Single edits to a nanobody against M protein E1

The target is M protein E1 from Bifidobacterium longum, possibly one domain of it: MKKTPEAVAMPVSDAQILIREYMRLTLTESVPRQGKDPDVARRLLDSLARNISQAVTFKTLRKDMYGTEENLDDFISERTVSGYTAMFENMFVIDPIKGWVPPARDPKRLQTKARRYFADPSIAAAMLGMSPAALIGDWQTFGFLFENLCIRDLLVYARSLLDIGIEPVRYYHDDSGLECDAIIELSDGRWGGIEIKSSEDKVPEAAANLCRLKGKLLRNPSARTREPEFLAVLVGVGEFAYQRDDGVYVIPVGVLGA

The starting binder is a 124-residue nanobody: AVQLQASGGGFVQPGGSLRLSCAASGFTFSSYDMGWFRQAPGKEREFVSYISSDGGRTYYADSVKGRFTISRDNSKNTVYLQMNSLRAEDTATYYCAKGGLLRLLLLLFAKNYWGQGTQVTVSS

The predicted pose of the binder on its target:
């Protein structure tokens, strides 16, 4: 597994101290400087950590933050949740990705809900109270944090290497329930599709879904899509990358290069 | 500063052979996978071949399988592409890159990453 310099160079206790201090400064200094309440900001971050990778509405986030529907207007409006969320996006604490609607000019692109990820997945782990030992016992939470790590790496690569717009990574989800965790799209219509799975036993289903997406888009003239440049499944466990007979790449996270 | 210098291109008749080299410096070569790409005039860049950091895994685009062989010598910080049975459609500028397979696939989308490459021309 390739190391990030910051994560590898620090003992666990020192890294935990730095994460705790970052969160303290964010909540006690940066949030009030923006004119916002630290308690609300904390509750929102807790809710965003519980909802990693999900395209949730502000109504859903508000309900998660305060727990009862008959009391929600007494605590916070959806407009206020939206404002706090935008603050964290502008501070680069939260990375939103939008849904992909293949025709670039389709007005439905403005209607997609964002899936939200932490710019630093270790902050999400800290908000959830997850030690490395606890993560071993909670495969679902590990899966969401693994997805966040993969999305963060894709965003870093796309922003630094690709000649594409401000939102280089999107997700796909359609009315039939077909989905793809990450789409890389260029302005000239070239694209690639990526599924993210924490375990290898999910690879056949993920690859089949990618092939189904490709076929669906190519058969639909309204989509105006090209053959994808690649289709890949990123996996959390595996010794080597390979290409399947259907053309889908399978790539262990430990094979990712800087 | 990472440096990758591809060389060994030239003019060759169909059916001929060439061996490309890519000399690497500025990073721990033996820790990184490597890949070859090519771009013909007026066409989009395409992935040609991949080799893992230890040399134990290789991949080839369908268009070159059985004709091209990727290899590496970690003691010389060099990756090679042996190209046999060359065809006119292999005419392109060839480039090397470092990184795991996902990064290499993402580099297909990059415009400002690529250096000069080495020109291979296959013509009768």
């Amino acid at each position: 597994m390739k190391k990030t310099p910051e994560a590898v160079a620090m003992p666990v206790s020192d890294a935990q101290i730095l994460i705790r201090e970052y969160m303290r400064l964010t909540l006690t200094e940066s949030v009030p400087r923006q004119g916002k309440d630290p308690d609300v900001a904390r509750r929102l971050l807790d809710s965003l950590a519980r909802n990693i990778s999900q395209a949730v509405t502000f109504k859903t986030l508000r309900k998660d933050m305060y727990g009862t529907e008959e009391n929600l207007d007494d605590f916070i409006s959806e407009r206020t949740v939206s404002g706090y969320t935008a603050m964290f996006e502008n501070m680069f604490v939260i990375d939103p990705i939008k849904g992909w609607v293949p025709p670039a000019r389709d007005p439905k692109r403005l209607q997609t809900k964002a899936r939200r990820y932490f710019a630093d997945p270790s902050i999400a782990a800290a908000m959830l109270g997850m030690s490395p030992a606890a993560l071993i016992g909670d495969w679902q939470t590990f899966g969401f944090l693994f997805e966040n790590l993969c999305i963060r790496d894709l965003l870093v690569y796309a922003r630094s290497l690709l000649d594409i717009g401000i939102e280089p990574v999107r997700y796909y989800h359609d009315d039939s329930g077909l989905e793809c965790d990450a789409i890389i799209e260029l302005s000239d219509g070239r694209w690639g599709g990526i599924e993210i799975k924490s375990s290898e036993d999910k690879v056949p289903e993920a690859a089949a879904n990618l092939c189904r997406l490709k076929g669906k888009l190519l058969r639909n003239p309204s989509a105006r899509t090209r053959e994808p440049e690649f289709l890949a499944v990123l996996v959390g466990v595996g010794e080597f990358a390979y290409q399947r007979d259907d053309g889908v790449y399978v790539i262990p996270v430990g094979v990712l290069g800087a | 500063a990472v440096q990758l210098q591809a060389s060994g291109g030239g003019f060759v008749q169909p059916g001929g052979s060439l061996r490309l080299s890519c000399a690497a410096s500025g990073f721990t070569f033996s820790s990184y996978d490597m890949g070859w790409f090519r771009q013909a005039p007026g066409k989009e860049r395409e992935f040609v071949s991949y080799i893992s950091s230890d040399g134990g895994r290789t991949y080839y685009a369908d268009s070159v399988k059985g004709r091209f062989t990727i290899s590496r010598d970690n003691s010389k910080n060099t990756v090679y592409l042996q190209m046999n049975s060359l065809r006119a459609e292999d005419t392109a500028t060839y480039y090397c890159a470092k990184g795991g397979l996902l990064r290499l696939l993402l580099l297909l989308f990059a415009k400002n990453y690529w250096g000069q490459g080495t020109q291979v021309t296959v013509s009768s």

The site is a largely hydrophobic patch of the target, built from helix residues L154, Y157 and L161 and strand residues such as I184, F230, L234, Y242, Y249 and I251, with charged R190, R226 and E229 alongside. The nanobody meets it with a leucine-rich CDR3, with R57 and Y59 of CDR2, and with framework E44. Numbering is sequential along each chain and follows no antibody scheme.

Every structure and every verdict on binding here is computed, not measured. Each design makes one edit to the parent sequence, meaning the best sequence so far.

G to T at position 99, in CDR3, scores far below the parent sequence. The glycine has no stable contact with the target, yet with threonine the binder cannot be placed reliably. Contacts don't explain this, though the loop may need glycine's small size or backbone freedom.

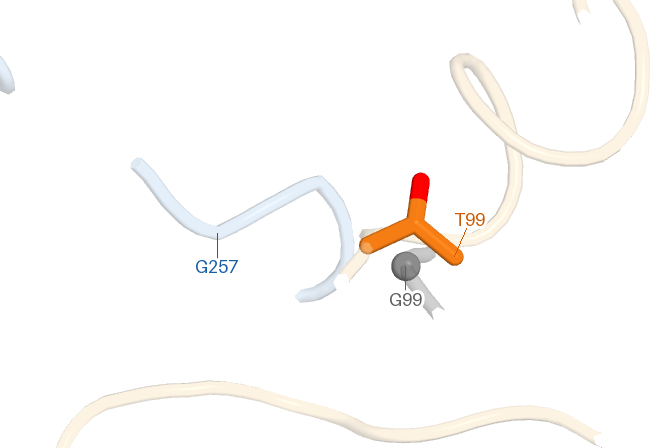
G to T at position 99 near target G257, with the old residue in gray, the new one in orange and the target in blue. The close-ups each come from a single predicted structure, whose polar contacts are dashed; the description keeps to bonds found in a majority of the models.

Y to W at position 32, in CDR1, ranks worse. The tyrosine only grazes target A258, and the tryptophan finds no lasting partner. The binder also shifts: its CDR3 gains contacts with target Y157 and R190, while its E44 loses R190 and a salt bridge to R226. The larger ring may act indirectly, through this movement.

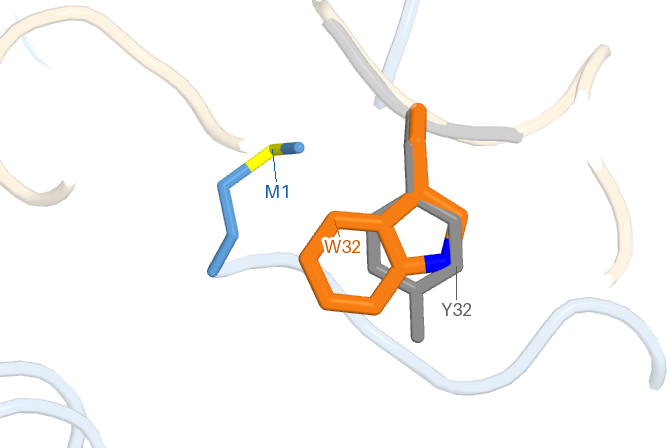
Y to W at position 32 with target M1, the old binder laid onto the new pose.

L to V at position 102, in CDR3, is expected to hurt badly. The leucine lies against target L234, I251 and L256, whereas the valine design has no convincing bound arrangement. Valine is also hydrophobic but a carbon shorter, which suggests that reach matters here.

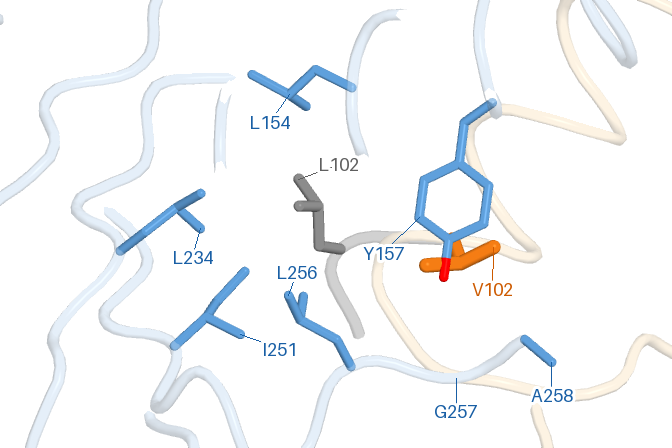
L to V at position 102, overlaid on the parent pose among target L234, I251 and L256.

L to I at position 101, also in CDR3, scores below the parent sequence. Isoleucine keeps the leucine's contacts with target A241 and I251 but loses Y249. Moving the branch closer to the backbone probably spoils the fit against that ring.

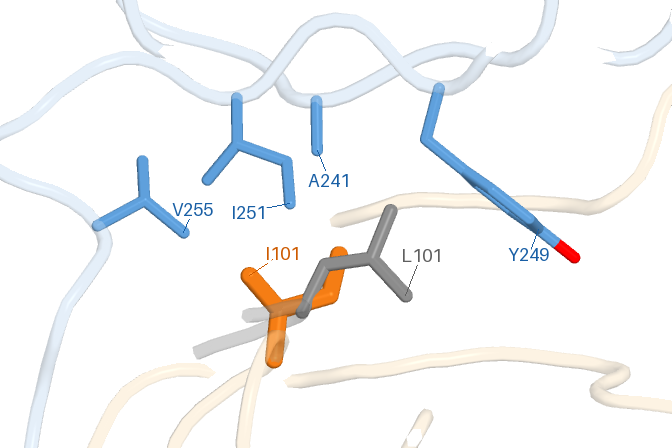
L to I at position 101, with target A241, Y249 and I251.

Y to F at position 59, in CDR2, ranks better. The tyrosine rests against target Y242 and Q243, while phenylalanine keeps Y242 and trades polar Q243 for A241. Without its hydroxyl, the ring seems better matched to the nonpolar side of this patch. This design becomes the parent sequence.

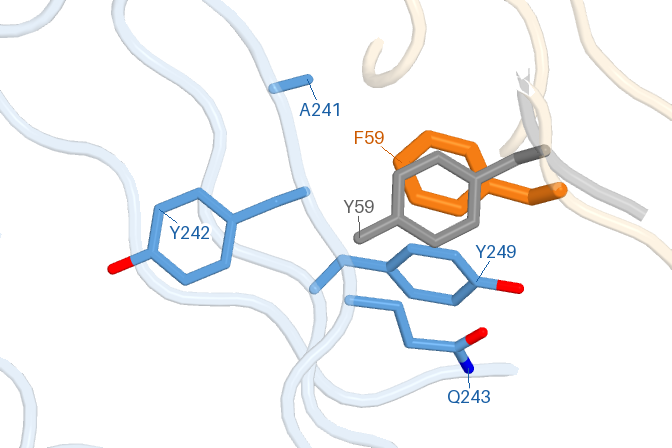
Y to F at position 59, with target A241, Y242 and Q243.

L to M at position 107, in CDR3, ranks far worse than the new parent sequence. Leucine sits against target L161, which methionine hardly reaches. The binder moves, picking up contacts with target V255 and A258, while its R57 loses target F240 and its E44 loses target R190. The branched leucine may brace the loop in a way that flexible methionine cannot.

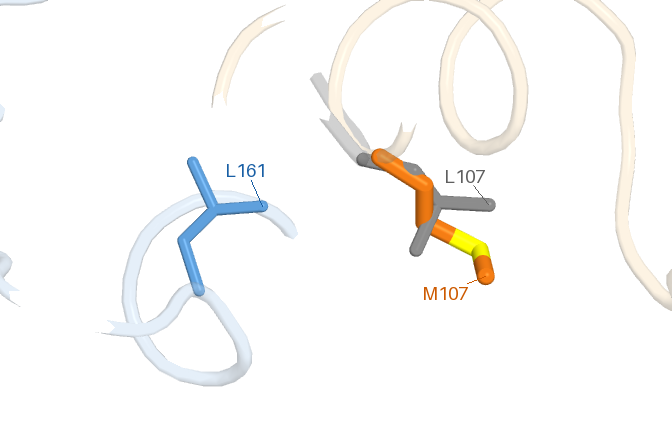
L to M at position 107, beside target L161.

With K to W at position 111, late in CDR3, the design scores far below the parent sequence. The lysine forms a salt bridge with target D163, and the tryptophan design yields no dependable complex. The lost charge, the added bulk or both could be responsible.

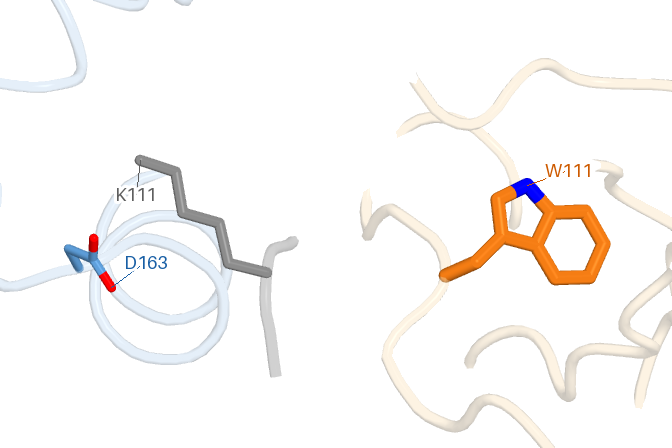
K to W at position 111, overlaid on the parent pose beside target D163.

F to I at position 59 is expected to help. Isoleucine holds on to target Y242 and touches Y249 in place of A241, so a compact, branched side chain may fit these tyrosines better than a flat ring does. Binder K111 loses its close packing with target D163, but the design still comes out ahead, and I59 is carried into the parent sequence.

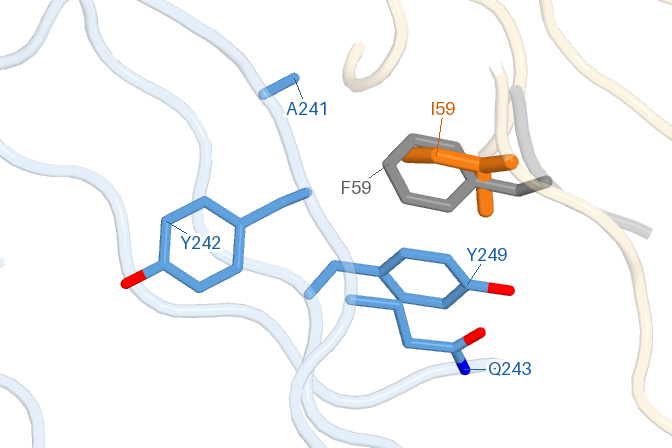
F to I at position 59, with target A241, Y242 and Y249.

I to W at position 59 ranks worse. Tryptophan keeps target Y249 and adds a hydrogen bond to Q243, but gives up Y242, which tyrosine, phenylalanine and isoleucine all touch. The new bond apparently does not repay that loss, and I59 stays.

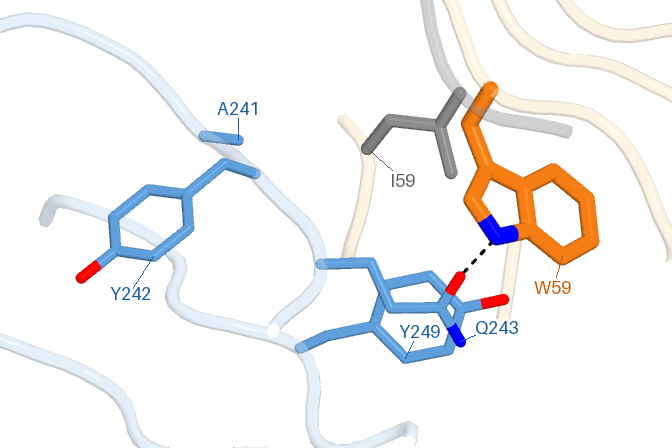
I to W at position 59, with target Y242, Q243 and Y249.

R to F at position 57, in CDR2, scores about level with the parent sequence. Both side chains lean on target F240. An aromatic ring seems to offer that residue no more than arginine does, and the edit is not kept.

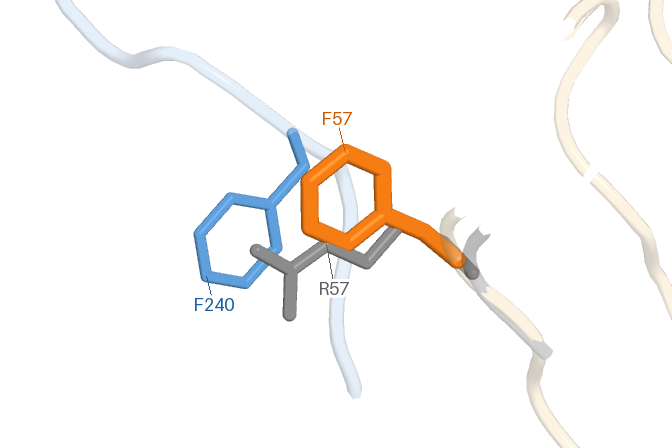
R to F at position 57, beside target F240.

L to R at position 105, in the middle of CDR3, is expected to hurt greatly. The leucine nestles against target F230 and Y249, and with arginine the prediction settles on no clear placement. The likely cost is forcing a long, charged group into a spot with little access to water.

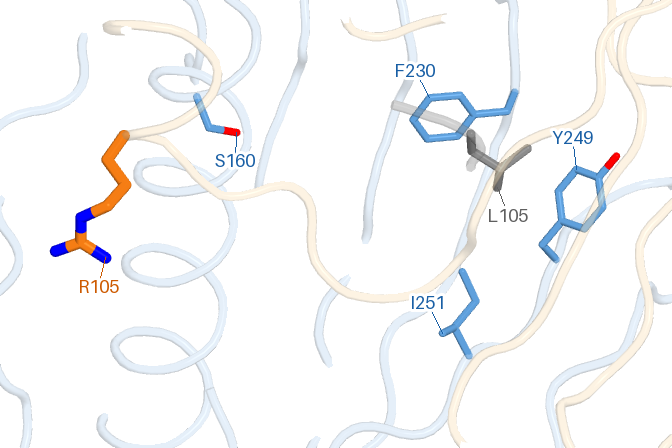
L to R at position 105, overlaid on the parent pose near target F230 and Y249.

I to K at position 59 scores far below the parent sequence. Where isoleucine meets target Y242 and Y249, lysine leaves the complex uncertain. Taken with the other residues tried here, this points to a preference for an uncharged, nonpolar side chain of moderate size.

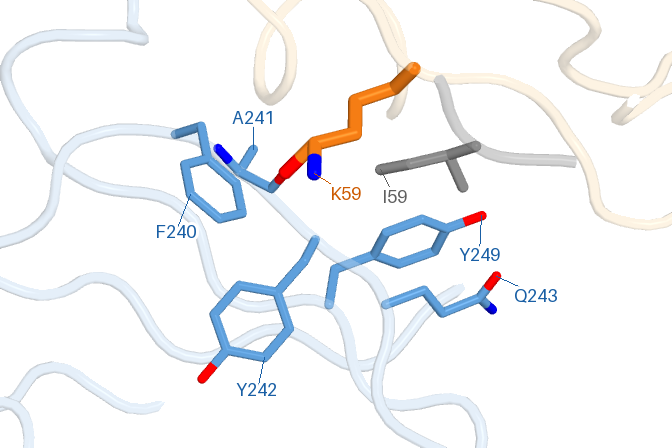
I to K at position 59, with target Y242, Q243 and Y249.

L to E at position 102 ranks far worse. In the current parent sequence, this leucine is surrounded by target L154, Y157, L234 and I251, and the glutamate design cannot be positioned with any confidence. None of those neighbours can balance a negative charge. Since valine also does poorly, the pocket appears to need both leucine's length and its hydrophobicity.

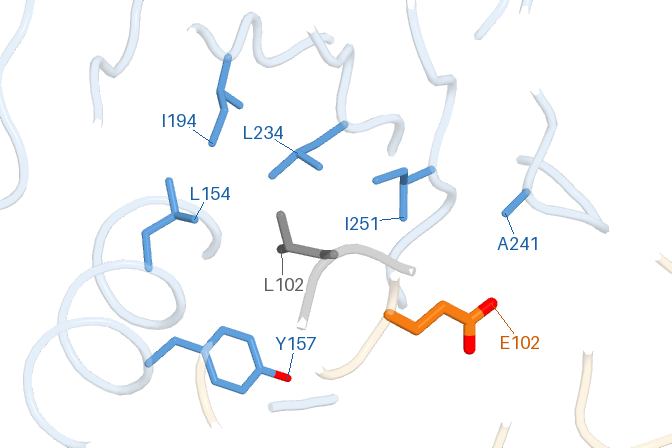
L to E at position 102, overlaid on the parent pose among target L154, Y157, L234 and I251.

L to I at position 106, in CDR3, leaves the ranking about the same. Isoleucine retains target Y157 and I184 and drops F230. Binder L105 and F109 also cover F230, which may be why the loss matters little. The parent sequence keeps its leucine.

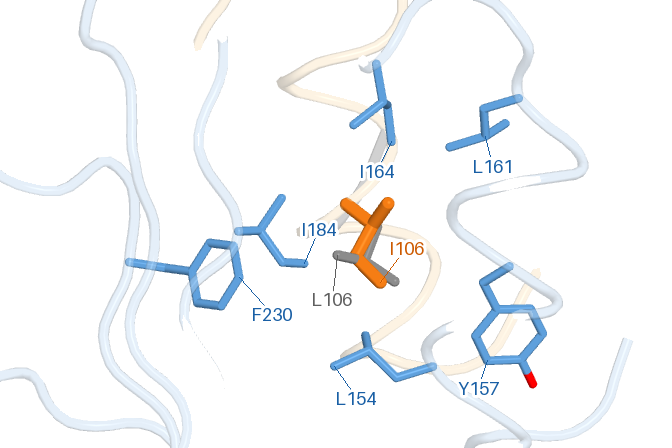
L to I at position 106, with target Y157, I184 and F230.

R to K at position 57 is expected to neither help nor hurt. Lysine lies along target F240 as arginine and phenylalanine do, suggesting that this contact needs some side-chain surface but no particular charge. R57 remains.

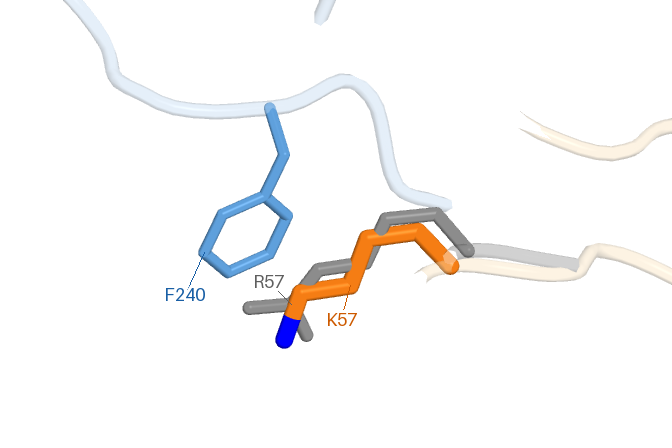
R to K at position 57, beside target F240.

L to R at position 108, in CDR3, scores below the parent sequence. The leucine's backbone makes a hydrogen bond to target R190. Arginine bonds to the backbone of target E229 instead, and neighbouring binder F109 loses touch with target W191. A positive charge near R190 may unsettle this part of the loop.

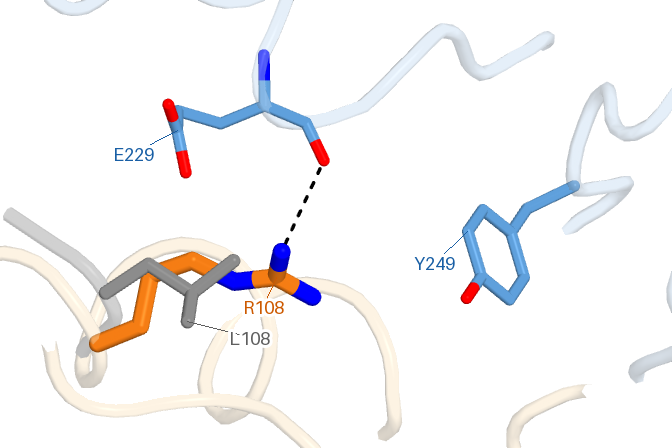
L to R at position 108, with target E229 and Y249.

The best design overall differs from the start only by Y to I at position 59, reached by way of phenylalanine. It ranks far better than the starting nanobody, and its interface is predicted with confidence.

Its sequence is: AVQLQASGGGFVQPGGSLRLSCAASGFTFSSYDMGWFRQAPGKEREFVSYISSDGGRTIYADSVKGRFTISRDNSKNTVYLQMNSLRAEDTATYYCAKGGLLRLLLLLFAKNYWGQGTQVTVSS

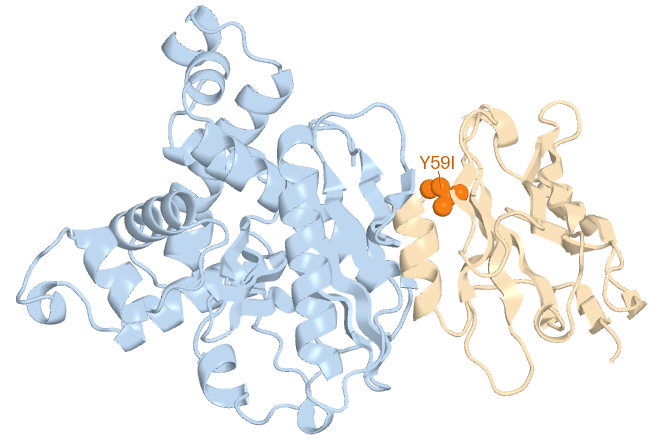
The final complex, with the target in pale blue, the binder in pale orange and the side chain from Y to I at position 59 as orange spheres.

Against this target, the predictions favor a hydrophobic CDR3 with closely fitted side chains. On the binder, that means leucine at 101 against target A241, Y249 and I251, at 102 in the pocket around L234 and I251, and at 105 against F230 and Y249. Position 106 takes leucine or isoleucine. Binder F109 spreads across target I184, L186, W191 and F230, although no edit tests it. In CDR2, isoleucine is the best residue tried at 59, facing target Y242 and Y249, while 57 accepts arginine, lysine or phenylalanine.

The predictions also favor leaving binder Y32, G99, L107, L108 and K111 alone, each on the evidence of a single alternative. They disfavor charged replacements at 59, 102 and 105, tryptophan at 59, and even the mild-looking swaps to isoleucine at 101 and valine at 102.